Reshaping a minibinder against a four-helix bundle

The starting design was a 65-residue minibinder with two helices and an N-terminal loop. The loop and first helix lay along the helices of the target, a four-helix bundle protein from Chloroflexota, while the second helix made little contact.

Target sequence: MASGAELRERTKAYASRIIKLYSHLQQTHRFDDAAMVLGKQLLRSGTSVAANHREAKYTRSKADRIAKFNIILQELEESALWLELLNDHHMANAEGLRQVLDETNQLIGIFITSMKTLHSEQGDA

Starting binder: MSDDFDWDGEWAIKNTAFSVKVFYEFTKEAFENGDIEQAEFSLKGFKEEVEKLEKLIKKYKEQQQ

Here is the predicted structure of the unmutated complex.
């Protein structure tokens, strides 16, 4: 299983990328209410991925860790929606948006597979 | 004046390289657990991420010119 520290660094980098996108929207679409609402929703959901992943470090059981990963997955799916809407309405560079969407999907895959591994492990901590 | 939110090649390569490592570990763990079908599935993911990484490196090199 990949190191928890490495994955926490990756989710932090994802959050930083989301912040950069939000700053970009503030510079280019400040007076577009839809863009700013989508940007704010994305800012919350995308940064919550990293925050919840950090909290998973302190879970006390396998079941609690799986529950936290499900929350992370929910935030990633929500983030994917906001990114898709930003892209559909051409509110930022399409290649940049698609890159963040690709990363969102990669993270979803990693957390799904990690939960499958946790479900199959023997013994409880 | 616009801040272009462009493709970030270094970020893409770093992320995909990490995914290659992750799917390798998933494959190894599945095999050690005796779950050969899960190991085969994870190995397919590993191969796909390696192919993606190769394409990303080529794209990155082309943009350095």
């Amino acid at each position: 299983m990949a190191s928890g520290a490495e994955l926490r660094e990756r989710t932090k980098a994802y959050a930083s990328r989301i912040i950069k996108l939000y700053s970009h929207l503030q510079q280019t679409h400040r007076f577009d209410d839809a863009a700013m609402v989508l940007g704010k929703q994305l800012l919350r959901s995308g940064t919550s991925v990293a925050a919840n992943h950090r909290e998973a470090k302190y879970t006390r059981s396998k079941a609690d860790r799986i529950a936290k990963f499900n929350i992370i997955l929910q935030e990633l799916e929500e983030s994917a929606l906001w990114l898709e809407l930003l892209n559909d309405h051409h509110m930022a560079n399409a290649e940049g948006l698609r890159q963040v969407l690709d990363e969102t999907n990669q993270l979803i895959g990693i957390f799904i597979t990690s939960m499958k591994t946790l479900h199959s492990e023997q013994g409880d901590a | 004046m616009s801040d272009d939110f462009d493709w970030d090649g270094e970020w893409a390569i770093k992320n995909t390289a990490f995914s290659v490592k992750v799917f390798y570990e998933f494959t190894k763990e599945a095999f050690e657990n005796g779950d050969i079908e899960q190991a085969e599935f994870s190995l397919k993911g590993f191969k796909e991420e390696v192919e993606k990484l190769e394409k990303l490196i080529k794209k990155y090199k082309e943009q350095q010119q």

Nothing here was measured: every structure and binding outcome came from prediction. Each mutant was built on the best design so far, the template, and compared with it. Mutations always refer to the binder.

The first mutant was F18S+V22Y. F18 had rested against target residues E6, L7, R10 and I110, while V22 reached only I110. The pair was predicted to boost binding greatly and became the template. S18 hydrogen-bonded to the target's E6 and R10, and Y22 spread across its A2, E6, L7 and I110, with a hydrogen bond to the L7 backbone. Moving the ring one helical turn plausibly kept the hydrophobic patch covered while giving the charged residues a polar partner.

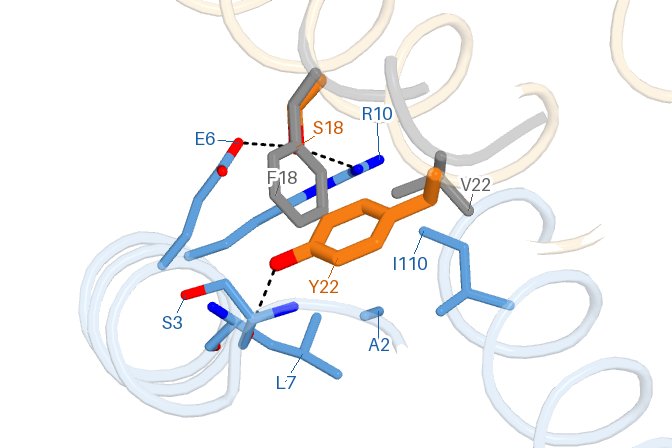
F18S+V22Y beside target E6, L7, R10 and I110, with old side chains in gray, new ones in orange and target residues in blue. Each close-up shows one of several predicted models, with close polar atoms joined by dashes; the text goes by what most predictions agree on, which may be fewer bonds.

In D6G+N33F, D6 had bonded through its backbone to target R17, and N33 had grazed target T117 and E121. Predicted binding hardly moved. Glycine kept the bond, which needs no side chain, and F33 leaned on E121 to no evident benefit.

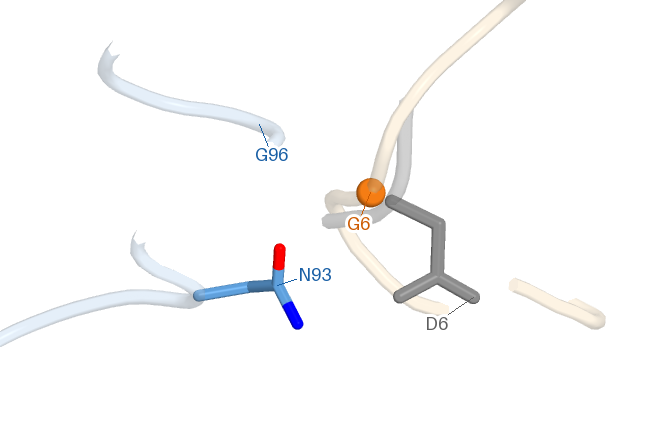
D6G near target N93 and G96.

W11H+A12T replaced a tryptophan nestled among target R17, Q99, V100 and E103, plus an alanine just brushing Q99. This was a far poorer predicted binder, and it could not be placed reliably on the target. Losing the broad indole surface was a likely cause, although A12T may have contributed.

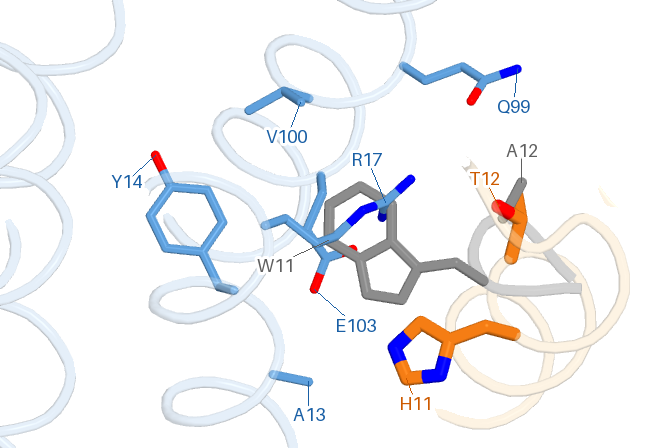
W11H+A12T with target R17, Q99, V100 and E103.

Next came F23Y+Q38F. F23 had lain against target G109 and T113, and Q38 against K116. The mutant came out ahead in the prediction and took over as template. Y23 stayed on T113, while F38 covered T113, K116 and T117. Threonine methyl groups and a lysine's carbon chain offer a ring useful nonpolar surface, which may explain the gain.

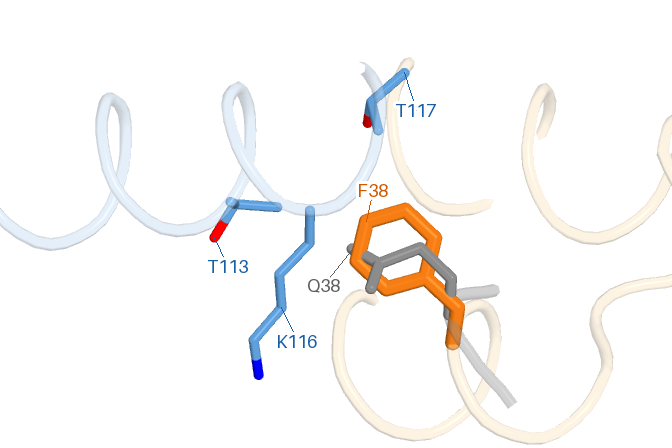
Q38F against target T113, K116 and T117.

S19T+S42N altered a serine hydrogen-bonded to target R10 and Q106 and another at the fringe of target T113. The computed result was about even. T19 preserved both bonds and added contact with I110, N42 remained peripheral, and the binder's Y23 and F38 each lost some packing.

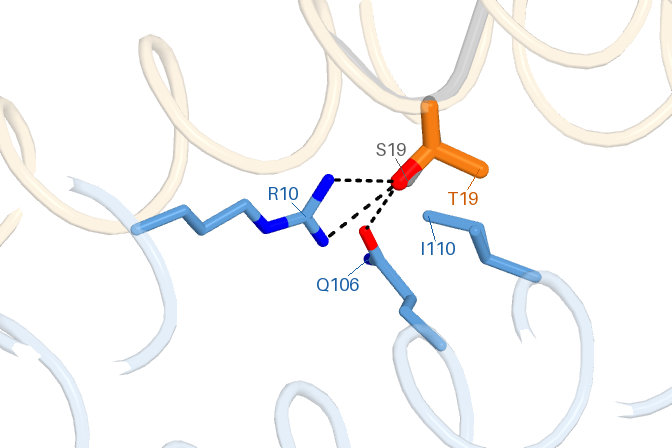
S19T with target R10, Q106 and I110.

W11E+E49D removed the tryptophan from its site by target R17 and V100 and shortened a glutamate that touched target Q106. It was computed to be strongly unfavorable. E11 only skimmed the surface, and D49 had no lasting contact. Even with an arginine nearby, a negative charge apparently could not replace a large ring.

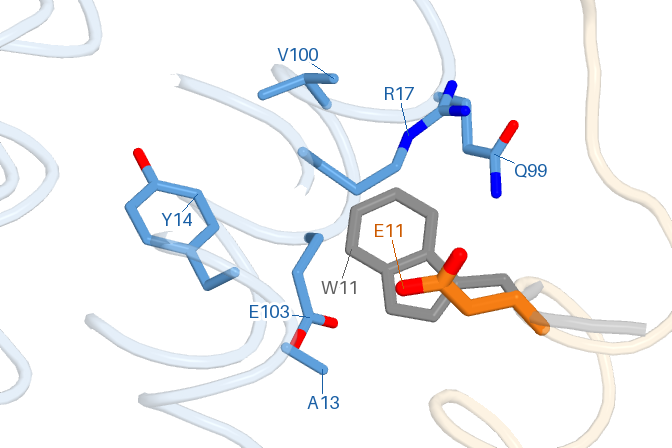
W11E near target A13, R17, Q99 and V100.

T16Y+S18Y exchanged two small residues, hydrogen-bonded to target Q106 and R10 respectively, for tyrosines. The prediction put it far behind. Y16 found a new bond to target D102, and Y18 still touched R10, but both original bonds were gone. These positions may suit small polar groups better than bulky rings.

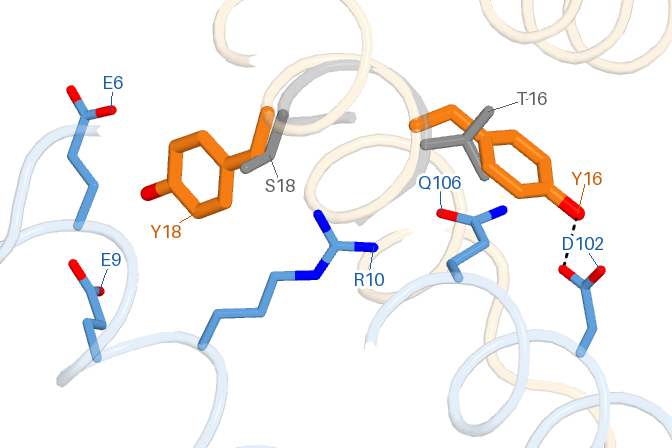
T16Y+S18Y with target R10, D102 and Q106.

In E25L+E49Y, E25 had no consistent partner in the template, and E49 sat against target Q106. The combination was a better predicted binder and was carried forward. L25 settled onto the target's M1 and A2, and Y49 kept the Q106 contact. Leucine suits that nonpolar N-terminus, and shedding two negative charges near acidic target residues may also have helped.

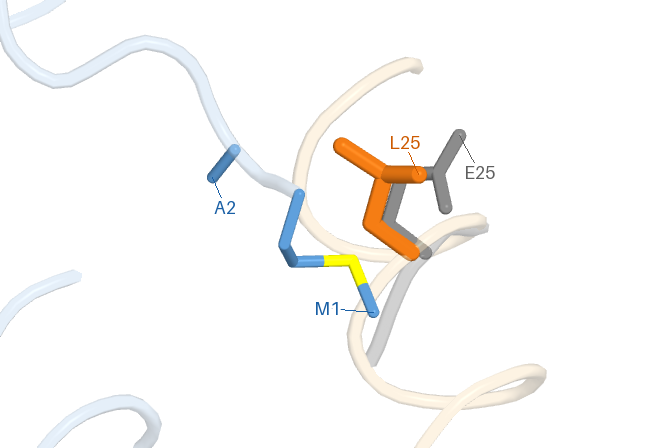
E25L beside target M1 and A2.

W7V+F26Q took away two aromatics: W7 from target E95 and Q99, and F26 from target I110, T113 and S114. This was predicted to diminish binding sharply. V7 reached only E95. Q26 kept T113 and bonded to T117, while the binder's Y22 shifted away from target L7 toward the vacated surface. The new hydrogen bonds seemingly did not repay the lost packing.

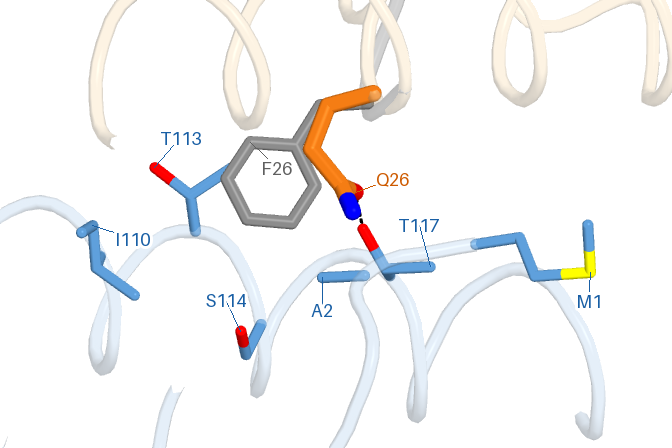
F26Q among target I110, T113, S114 and T117.

D6E+S19T made conservative swaps at the backbone link to target R17 and the serine bridging target R10 and Q106. It finished level with the template in the prediction. All those bonds survived, and T19 again touched I110 without apparent reward.

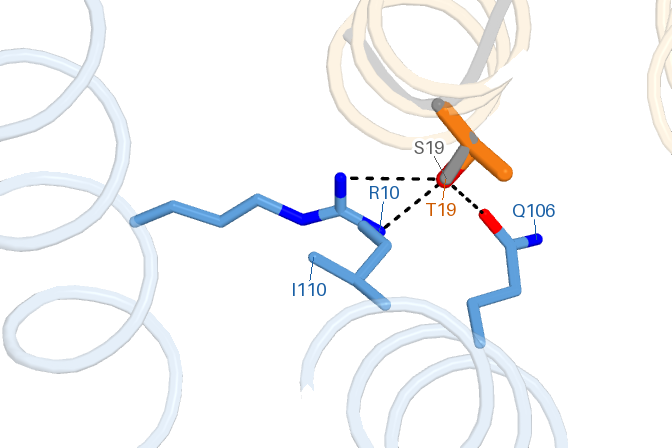
S19T beside target R10, Q106 and I110.

S19T+L43F paired the same change at the target's R10 and Q106 with replacement of a leucine that had no regular target contact. Again, computed binding was essentially unchanged. T19 behaved as before and F43 stayed off the interface, so serine and threonine looked interchangeable at position 19.

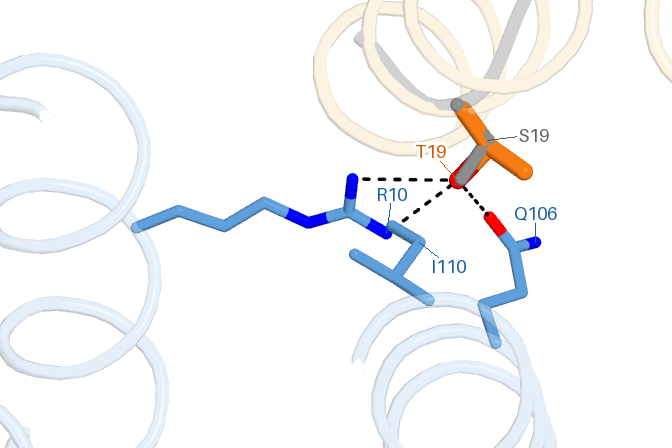
S19T and the neighboring target residues R10, Q106 and I110.

In N15H+Y23S, N15 had hydrogen-bonded to target R10 through its backbone and also to E103, while Y23 touched target T113 and bonded to the G109 backbone. The mutant fell far behind in the prediction, with no trustworthy bound arrangement. Histidine may have fitted the asparagine's site badly, or serine may have been too short to replace the ring.

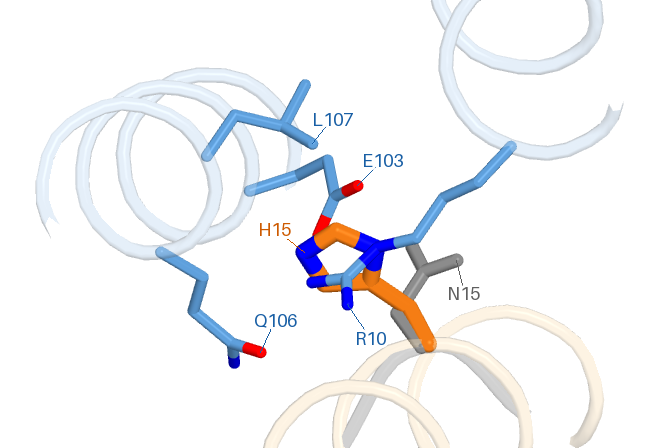
N15H laid onto the template's pose, near target R10, E103 and Q106.

F5P+D8A changed the loop. F5 had been surrounded by target R17, K20, L21, H24, G96 and V100, and D8 had a backbone bond to target Q99. The computed effect was highly unfavorable. Both replacements made only glancing contact, the binder's W7 moved, and its D6 lost the bond to target R17. The phenylalanine probably anchored the loop, a job that small, rigid proline could not do.

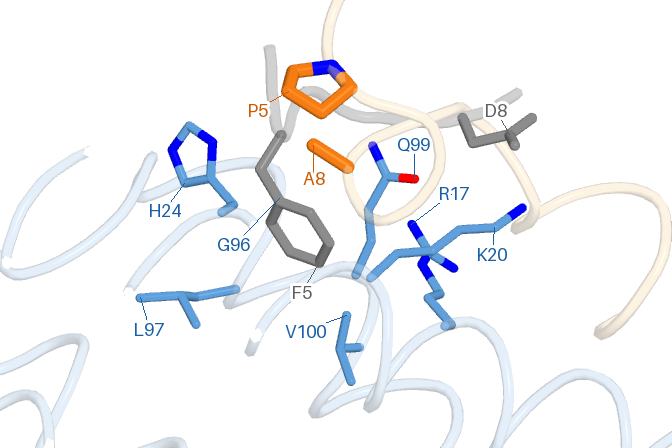
F5P+D8A with target R17, K20, H24, G96, Q99 and V100.

F26Y+E29M added a hydroxyl to the ring on target I110, T113 and S114, and removed a negative charge close to target E121. The result was a much poorer predicted binder. Y26 hydrogen-bonded to S114 and the I110 backbone, and M29 touched target M1 and T117. These contacts looked reasonable and did not explain the drop, though the ring's packing had narrowed to T113.

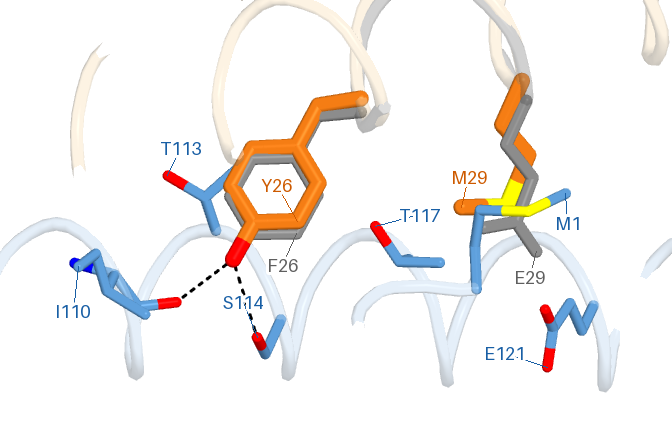
F26Y+E29M with target M1, I110, S114, T117 and E121.

F26H+K52E changed that same phenylalanine by target I110, along with a lysine salt-bridged to target D102. Predicted binding diminished steeply. H26 traded its packing for a bond to target T117, and E52 faced D102 with a like charge. Repulsion probably hurt, and each more polar replacement for F26 had also lost packing against I110.

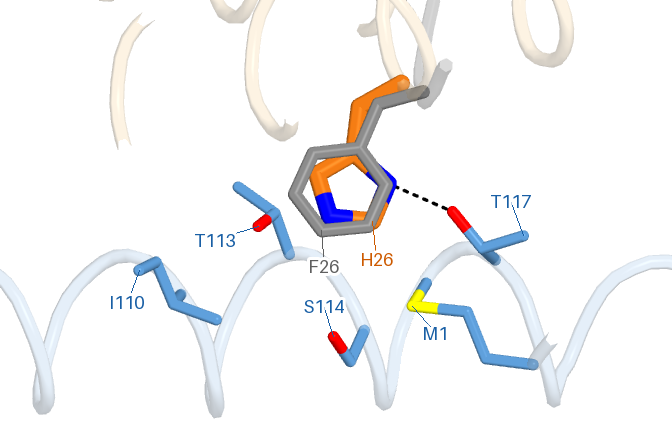
F26H near target I110, T113, S114 and T117.

D6K+Y22W reversed the charge at the backbone link to target R17 and enlarged a ring that covered target A2, L7 and I110 and bonded to the S3 and L7 backbone. The prediction showed little difference. K6 kept its link, and W22 still covered L7 and I110, adding M1 and a bond to E6. Both positions appeared tolerant.

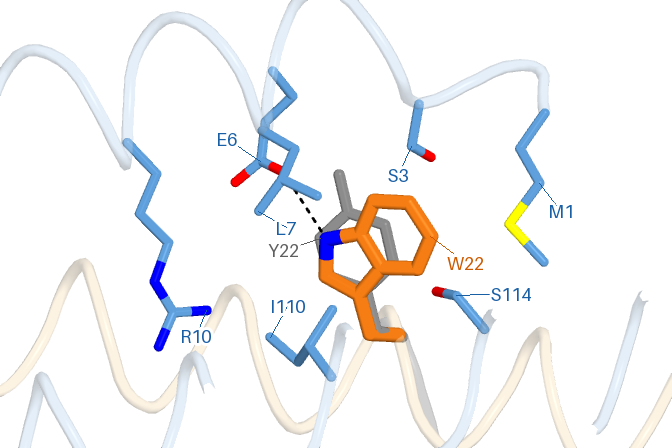
Y22W with target M1, E6, L7 and I110.

D3N+Y22F neutralized an aspartate with no stable partner and removed the hydroxyl from the tyrosine bonded to target S3 and L7. This too was computed to be roughly neutral. N3 grazed target H24, while F22 gave up the bonds but stayed on L7 and I110. The ring therefore seemed to matter more than its hydroxyl.

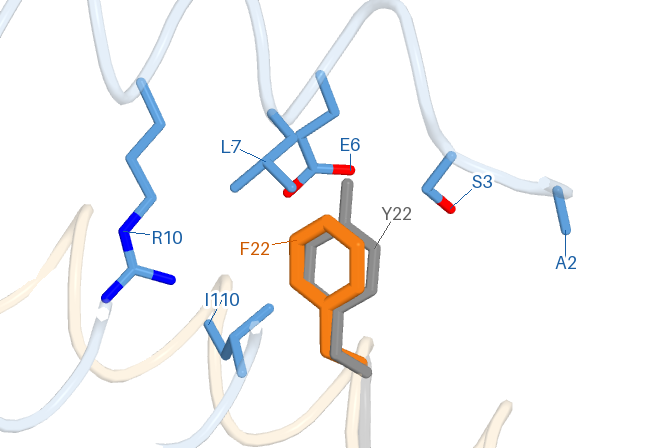
Y22F with target S3, E6, L7 and I110.

S19Q+K59Y lengthened the serine bonded to target R10 and Q106 and replaced a lysine salt-bridged to target E95. It came out far behind in the prediction, without a dependable binding geometry. Glutamine may have overfilled a site that accepted threonine, but the loss of the lysine's charge could also have been responsible.

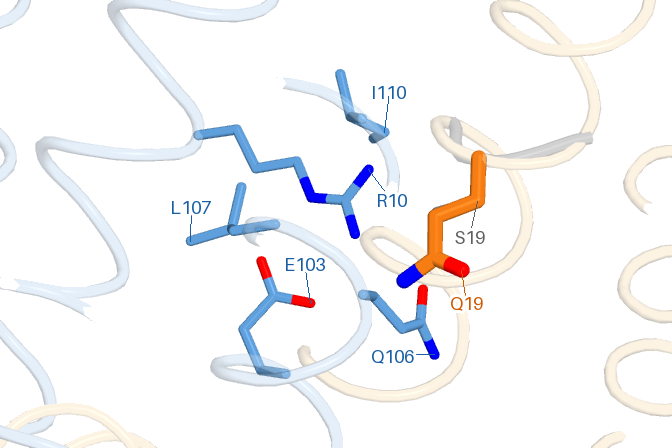
S19Q laid onto the template's pose, near target R10, Q106 and I110.

In D8Q+Y23K, D8 had supplied a backbone bond to target Q99, and Y23 had engaged target G109 and T113. The mutant was a poorer predicted binder. Q8 retained the bond and touched target R17, whereas K23 found no lasting partner and the binder's Y22 lost its hydrogen bonds. Losing the ring at 23 seemed the likelier cause.

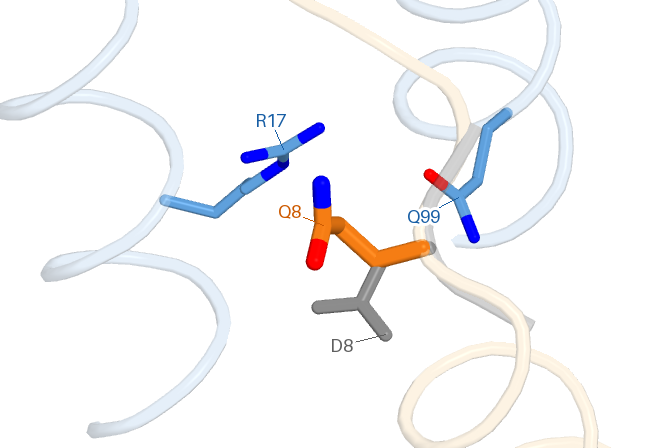
D8Q beside target R17 and Q99.

The best design overall carried F18S+V22Y+F23Y+E25L+Q38F+E49Y. It was a far better predicted binder than the start, with a confidently modeled interface.

Final binder: MSDDFDWDGEWAIKNTASSVKYYYLFTKEAFENGDIEFAEFSLKGFKEYVEKLEKLIKKYKEQQQ

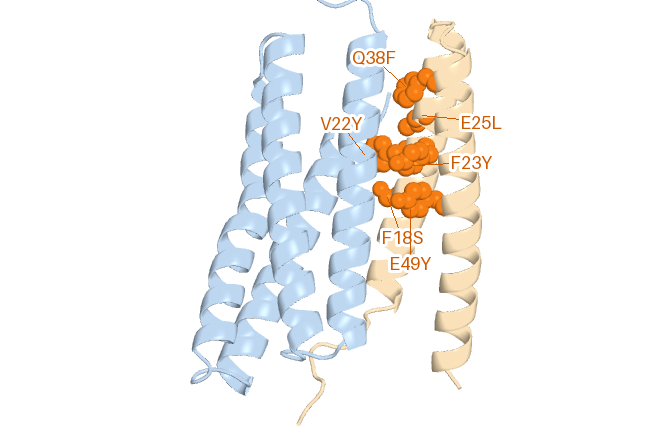
The final complex, with the target in pale blue, the binder in pale orange and side chains that differ from the start as orange spheres.

Since mutations came in pairs, the lessons for single positions are inferences. The predictions favored aromatic anchors along the binder: F5 by target L21 and V100, W11 between target R17 and E103, any of the three rings tried at 22 over target L7 and I110, and phenylalanine at 26. Rings at 23 and 38 around target T113, tyrosine at 49 and leucine at 25 also belonged to the favored design.

Between these anchors, the predictions favored compact polar side chains facing target R10, E103 and Q106: N15, T16, S18, and serine or threonine at 19. Binder lysines 52 and 59 complemented target D102 and E95, while position 6 worked through its backbone and accepted varied side chains. The changes to avoid, by these predictions, were shrinking the anchors, adding polarity at 26, crowding the polar center and placing an acid opposite target D102.